Nanobody variants against a PAAR domain-containing protein

The target was a PAAR domain-containing protein from Burkholderiaceae.

Target sequence: MKSPIRKGDKLQHGGEVSSGSPWTEFLSKPLARKGDDAICDLHGPTVIDEGADHFADRDNKPFALDGHRCACGCQLISSLQNVHIE

Starting nanobody, numbered sequentially along the chain: EVQLVESGGRLVRTGGSLRLSCAASGFTSSIQTMGWFRQAPGKEREVVAAINPELGLIWHADSVKGRFTISRDNAKNTVYLQMNSLKPEDTAVYYCAASRRRRGGNEYEMYWGQGTQVTVSS

All structures and mutation effects described here were computed predictions, not measurements.

The first mutant carried G56E in the nanobody's CDR2 loop, where the glycine had shared a backbone hydrogen bond with target E86. Computed binding fell sharply from that of the starting design. The mutant could not be placed reliably on the target, so the cause is uncertain, but glutamate may have crowded the backbone pairing or repelled E86.

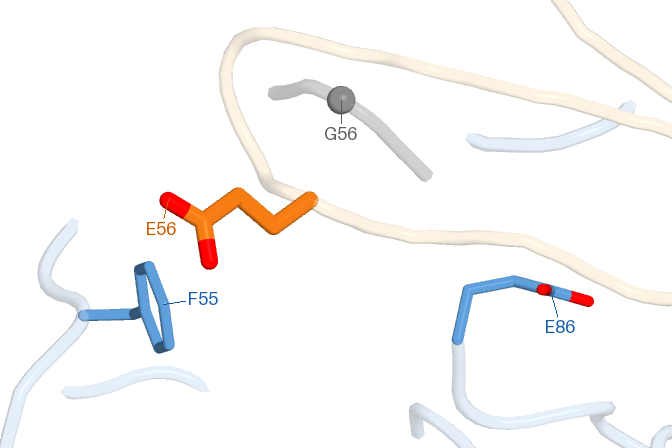
G56E near target F55 and E86, with the old side chain gray, the new one orange and target residues blue. In every panel, a dashed line is a polar contact in that particular model; the text goes by what most predictions agree on, which may be fewer bonds.

In CDR3, S99I replaced a serine that hydrogen-bonded to target E25. Predicted binding stayed about the same. The isoleucine lay against target L27 and S28, while binder T33 and V47 lost interactions with L27, so gains and losses may have cancelled.

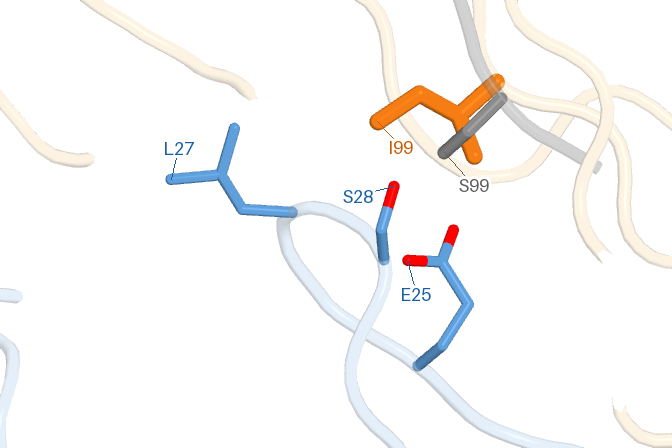
S99I with target E25, L27 and S28.

R101K changed a CDR3 arginine that rested on target P22 and hydrogen-bonded to its backbone. Computed binding hardly moved, and the starting design remained the current lead. Lysine kept the contact without the hydrogen bond, suggesting that this bond contributed little.

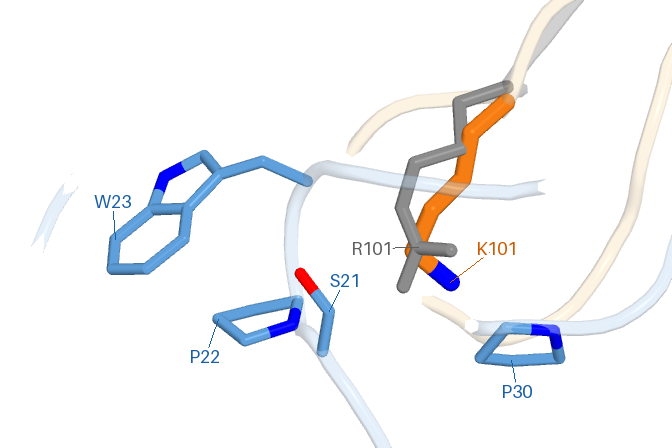
R101K with target S21, P22, W23 and P30.

I58H altered a CDR2 residue whose backbone paired with target H84 and which also leaned against H84 and E86. The mutation was predicted to weaken binding. Histidine preserved the backbone bond and the E86 contact but no longer packed against H84, perhaps because its polar ring fitted less well than isoleucine.

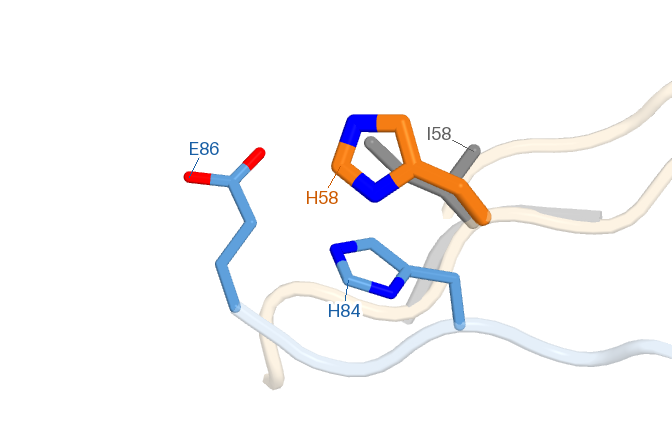
I58H with target H84 and E86.

The next mutant was N52H/Y108I. In CDR2, N52 had hydrogen-bonded to the backbone of target E25 and touched F26; in CDR3, Y108 had covered target E25, S28 and P30. Computed binding went up, and this mutant became the current lead. H52 reproduced the asparagine's contacts, while I108 met target E25, S28 and K29. A compact aliphatic side chain may have suited that loop better, although neither mutation was tested alone.

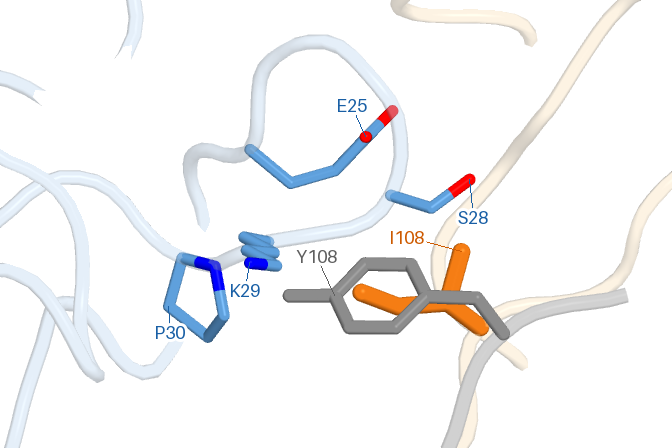
Y108I with target E25, S28, K29 and P30.

L57V/I108V shortened two side chains: L57 in CDR2, which sat among target P4, F26, V83 and I85, and I108, which touched target E25, S28 and K29. Predicted binding was essentially unchanged, and the pair was not kept. V57 found hydrophobic partners in target F26, F55 and I85, whereas V108 reached only E25. New hydrogen bonds from binder H60 and D62 to target N82 may have offset the contacts lost here and elsewhere.

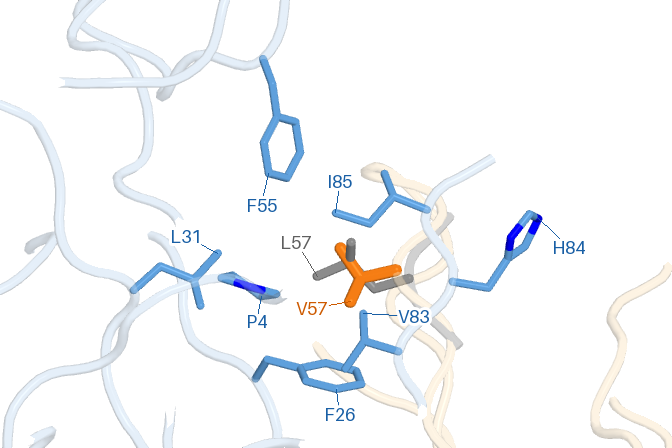
L57V with target P4, F26, L31, F55, V83, H84 and I85.

A50F/I51N changed neighbours in CDR2. A50 had nestled against target F26 and L27, while I51 only grazed F26. Computed binding dropped steeply, and no dependable bound arrangement emerged. Phenylalanine may have been too large for the alanine's space, or a polar residue at position 51 may have unsettled the nanobody's own packing.

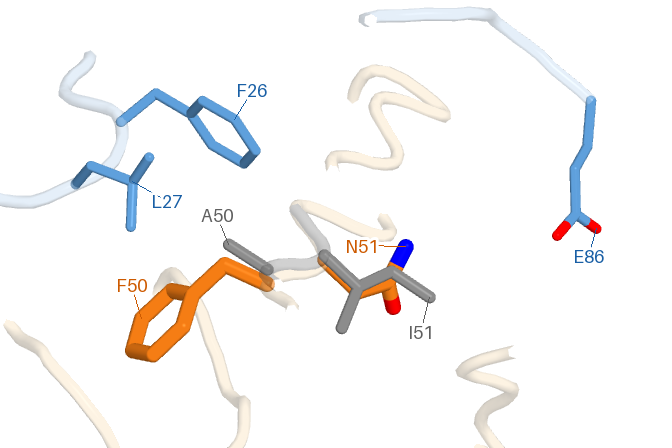
A50F/I51N with target F26, L27 and E86.

T33A/I108L came next. In CDR1, T33 had hydrogen-bonded to target E25 and the L27 backbone while touching F26 and L27; I108 had lain along target E25, S28 and K29. The pair was predicted to weaken binding greatly. A33 made no consistent contact, and L108 retained E25 and S28. New hydrogen bonds to target N82 did not compensate. Losing the threonine's mix of polar and nonpolar interactions is a plausible cause, but its effect was not isolated.

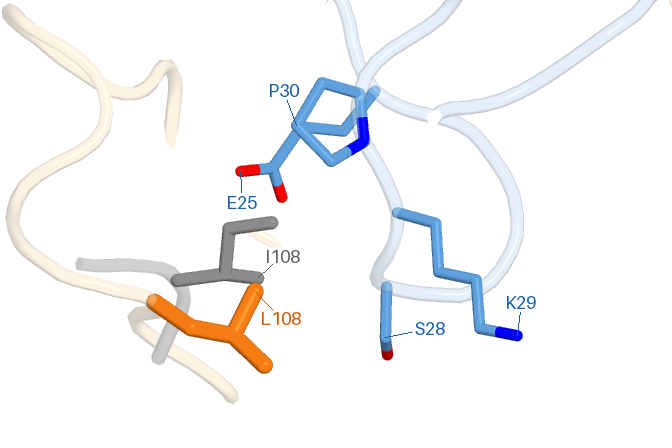
I108L with target E25, S28, K29 and P30.

I58R returned to the isoleucine that paired with the backbone of target H84 and, in the current lead, rested against E86. Computed binding went down, even though arginine kept the backbone bond and formed a salt bridge with E86. The contacts do not explain this. Since histidine also fared worse, the position may prefer a beta-branched residue, which tends to support an extended backbone.

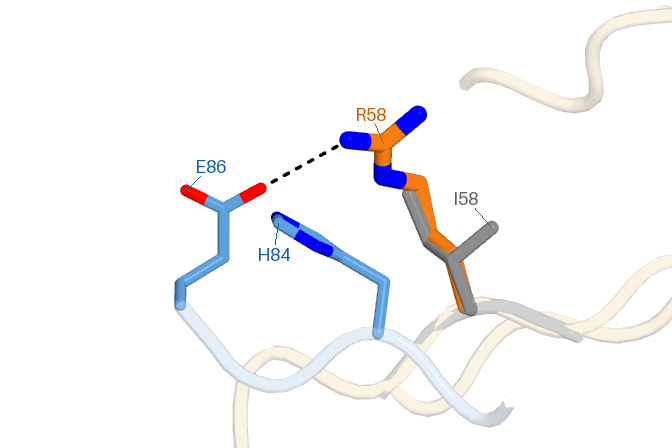
I58R with target H84 and E86.

T33M/W59L replaced both the threonine bonded to target E25 and L27 and a CDR2 tryptophan that spanned target F26, L27, L80 and V83 and hydrogen-bonded to the Q81 backbone. Weaker binding was predicted. M33 touched F26 and L27 without hydrogen bonds, and L59 reached F26, N82 and V83 but lost L27, L80 and Q81. Either the missing polar bonds or the smaller hydrophobic surface at position 59 could have been responsible.

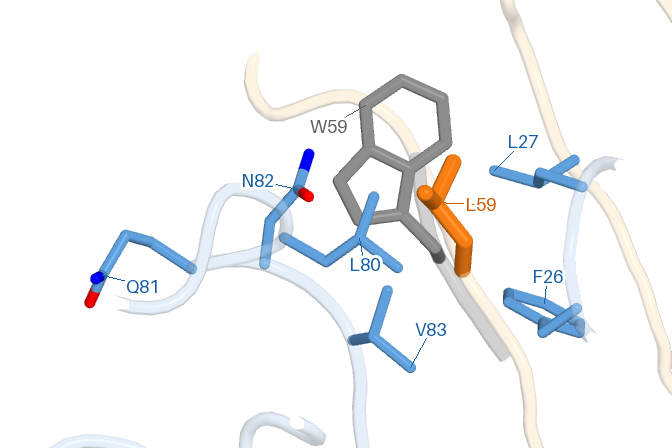
W59L with target F26, L27, L80, Q81, N82 and V83.

L55V/L57D changed two CDR2 leucines, the first in contact with target T24, F55 and F63, the second with target P4, F26, V83 and I85. Computed binding fell far below that of the current lead, and the complex could not be modelled with confidence. Burying a charge among nonpolar residues is costly, which makes aspartate the likelier culprit, though valine may have contributed.

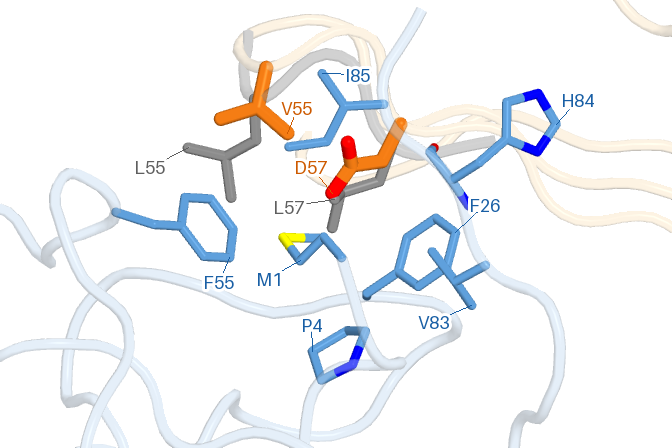
L55V/L57D laid onto the earlier design's pose, with target P4, F26, F55, V83 and I85.

H52E exchanged the histidine that touched target F26 and hydrogen-bonded to the E25 backbone. This was predicted to weaken binding. Glutamate stayed against F26 but lost the bond, and binder T33 lost its hold on target L27. Asparagine and histidine side chains can both donate a hydrogen bond, whereas charged glutamate cannot, and it may also have been repelled by E25.

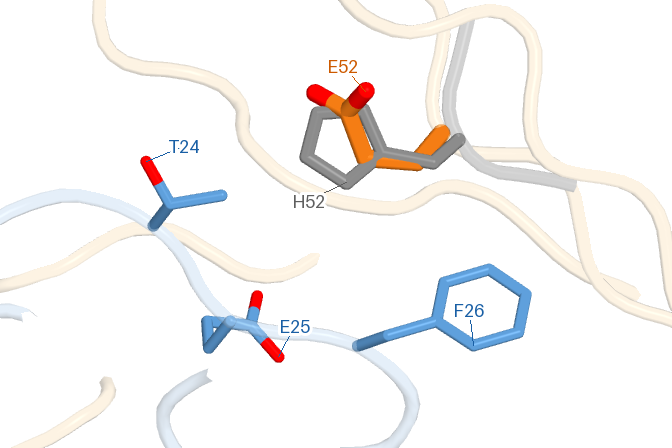
H52E with target T24, E25 and F26.

In Q32K/E54Y, the original CDR1 glutamine had hydrogen-bonded to the backbones of target W23 and E25, while E54 in CDR2 only brushed target R58. Computed binding declined. K32 made just a glancing contact with E25, Y54 found no stable partner, and binder T33 again let go of target L27. The glutamine's lost hydrogen bonds offer the simplest explanation, although the two mutations cannot be separated.

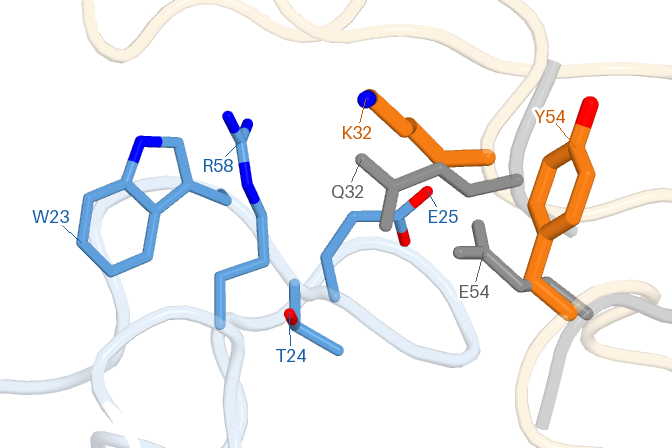
Q32K/E54Y with target W23, T24, E25 and R58.

M110E replaced a CDR3 methionine that scarcely reached target S28. The mutation was predicted to strengthen binding and joined N52H/Y108I in the current lead. Glutamate settled against S28 and hydrogen-bonded to it, so the gain probably came from giving a polar target residue a polar partner.

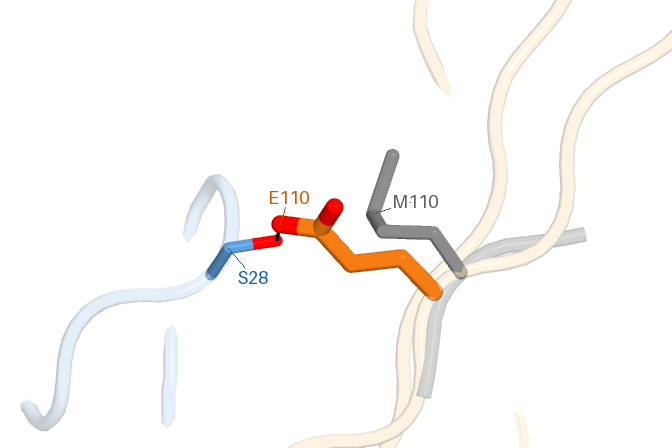
M110E with target S28.

R101I/G105T also lay in CDR3. In the current lead, R101 had hydrogen-bonded to the backbones of target S21 and P22 and touched P22, W23 and E25, while G105 skimmed P22. Computed binding rose, and both mutations were carried forward. I101 lay along the target from P22 through E25, T105 had no lasting contact, and binder T33 gained a backbone hydrogen bond to E25. Closer nonpolar packing at position 101 may have helped, though T105 could have influenced the loop's shape.

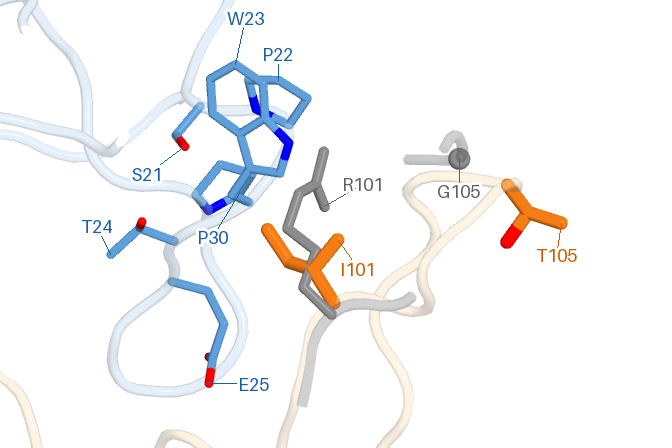
R101I/G105T with target S21, P22, W23, T24, E25 and P30.

L57Q/I101T replaced the leucine then touching target P4, F26 and V83, and the isoleucine lying along target P22 to E25. A large loss of binding was predicted, with no trustworthy placement of the nanobody. Both mutations put polar groups where nonpolar side chains had packed. The result resembled that of the mutant containing L57D, consistent with a need for hydrophobicity at position 57.

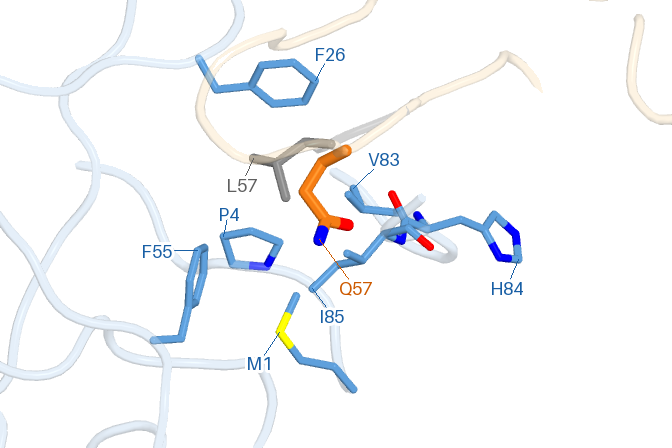
L57Q laid onto the earlier design's pose, with target P4, F26, F55, V83 and I85.

L57V/I58F changed that same leucine and the adjacent isoleucine, which paired with target H84 and touched E86. Computed binding went down markedly. V57 met target F26, F55 and I85; F58 kept the backbone bond but leaned on H84 instead of E86; and binder H52 lost its bond to target E25. Because L57V had been tolerated with similar contacts, suspicion falls on phenylalanine, though that earlier mutant had a different background.

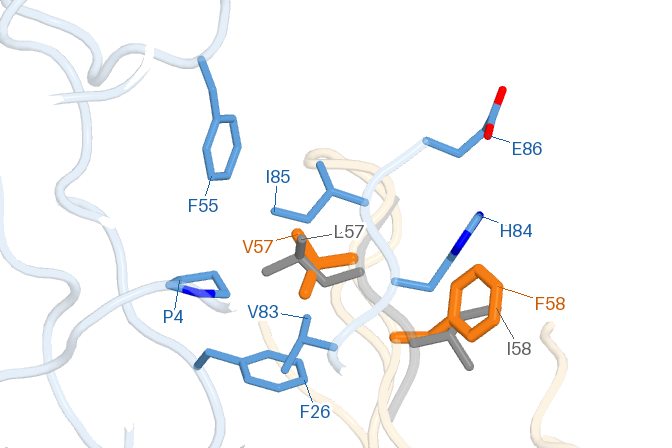
L57V/I58F with target P4, F26, F55, V83, H84, I85 and E86.

I101R/I108F replaced both CDR3 isoleucines, the first spanning target P22 to E25 and the second then touching target E25, S28 and P30. The pair was predicted to weaken binding. R101 regained a hydrogen bond to the P22 backbone but covered only P22 and W23, and F108 lost S28. Reduced packing along this target loop may have outweighed the added bond.

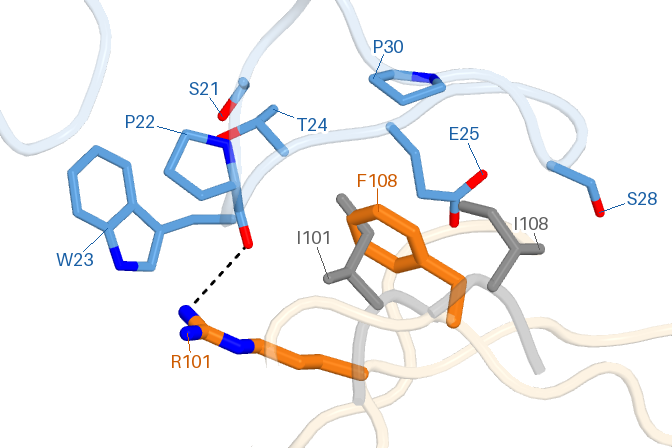
I101R/I108F with target S21, P22, W23, T24, E25, S28 and P30.

I108W changed only the isoleucine resting on target E25, S28 and P30. Computed binding fell substantially. Tryptophan touched S28 and hydrogen-bonded to its backbone but gave up E25 and P30. Binder T33 also lost hydrogen bonds involving target E25 and L27, and framework residue F37 lost contact with L27. The bulky ring probably displaced neighbouring parts of the interface.

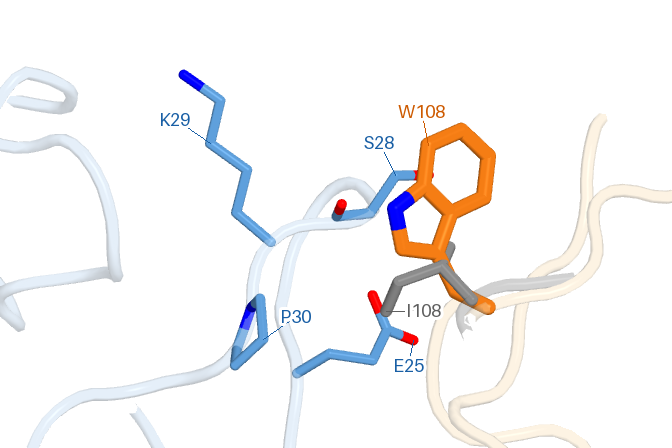
I108W with target E25, S28, K29 and P30.

The best design overall carried N52H/R101I/G105T/Y108I/M110E. It was predicted to bind far better than the starting nanobody, with a confidently modelled interface.

Final sequence: EVQLVESGGRLVRTGGSLRLSCAASGFTSSIQTMGWFRQAPGKEREVVAAIHPELGLIWHADSVKGRFTISRDNAKNTVYLQMNSLKPEDTAVYYCAASRIRRGTNEIEEYWGQGTQVTVSS

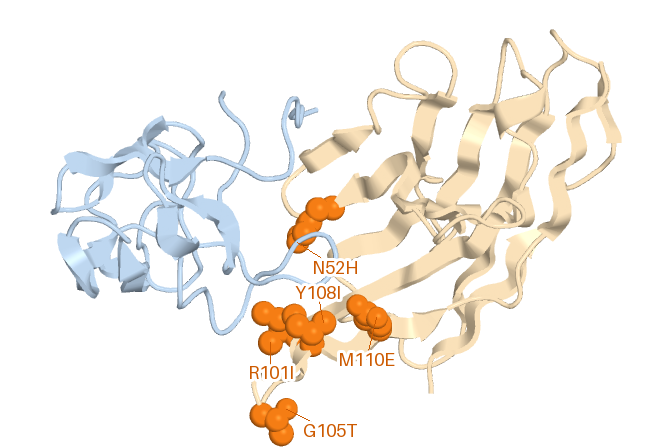
The final complex, with the target pale blue, the binder pale orange and side chains that differ from the start as orange spheres.

The predictions favor a binder that covers the target's hydrophobic surface around F26, L27 and V83 with a small residue at position 50, an aliphatic one at 57 and tryptophan at 59. Beside this patch, binder G56 and I58 pair with the backbones of target E86 and H84, and no replacement matched them. Binder Q32, T33 and a hydrogen-bond donor at 52 secure the target stretch from W23 to L27. In CDR3, the predictions favor medium-sized aliphatic residues at 101 and 108, along the target's P22 to P30 loop, and glutamate at 110 facing target S28. Several of these preferences rest on paired mutations and are correspondingly less certain.

The predictions argue against polar or charged residues at binder position 57, glutamate at 52 or 56, large rings at 50, 58 or 108, and removing the hydrogen-bonding groups at 32 and 33. An added salt bridge or hydrogen bond did not by itself ensure better computed binding; the favored designs refined the fit while preserving the hydrophobic centre and the backbone bonds around it.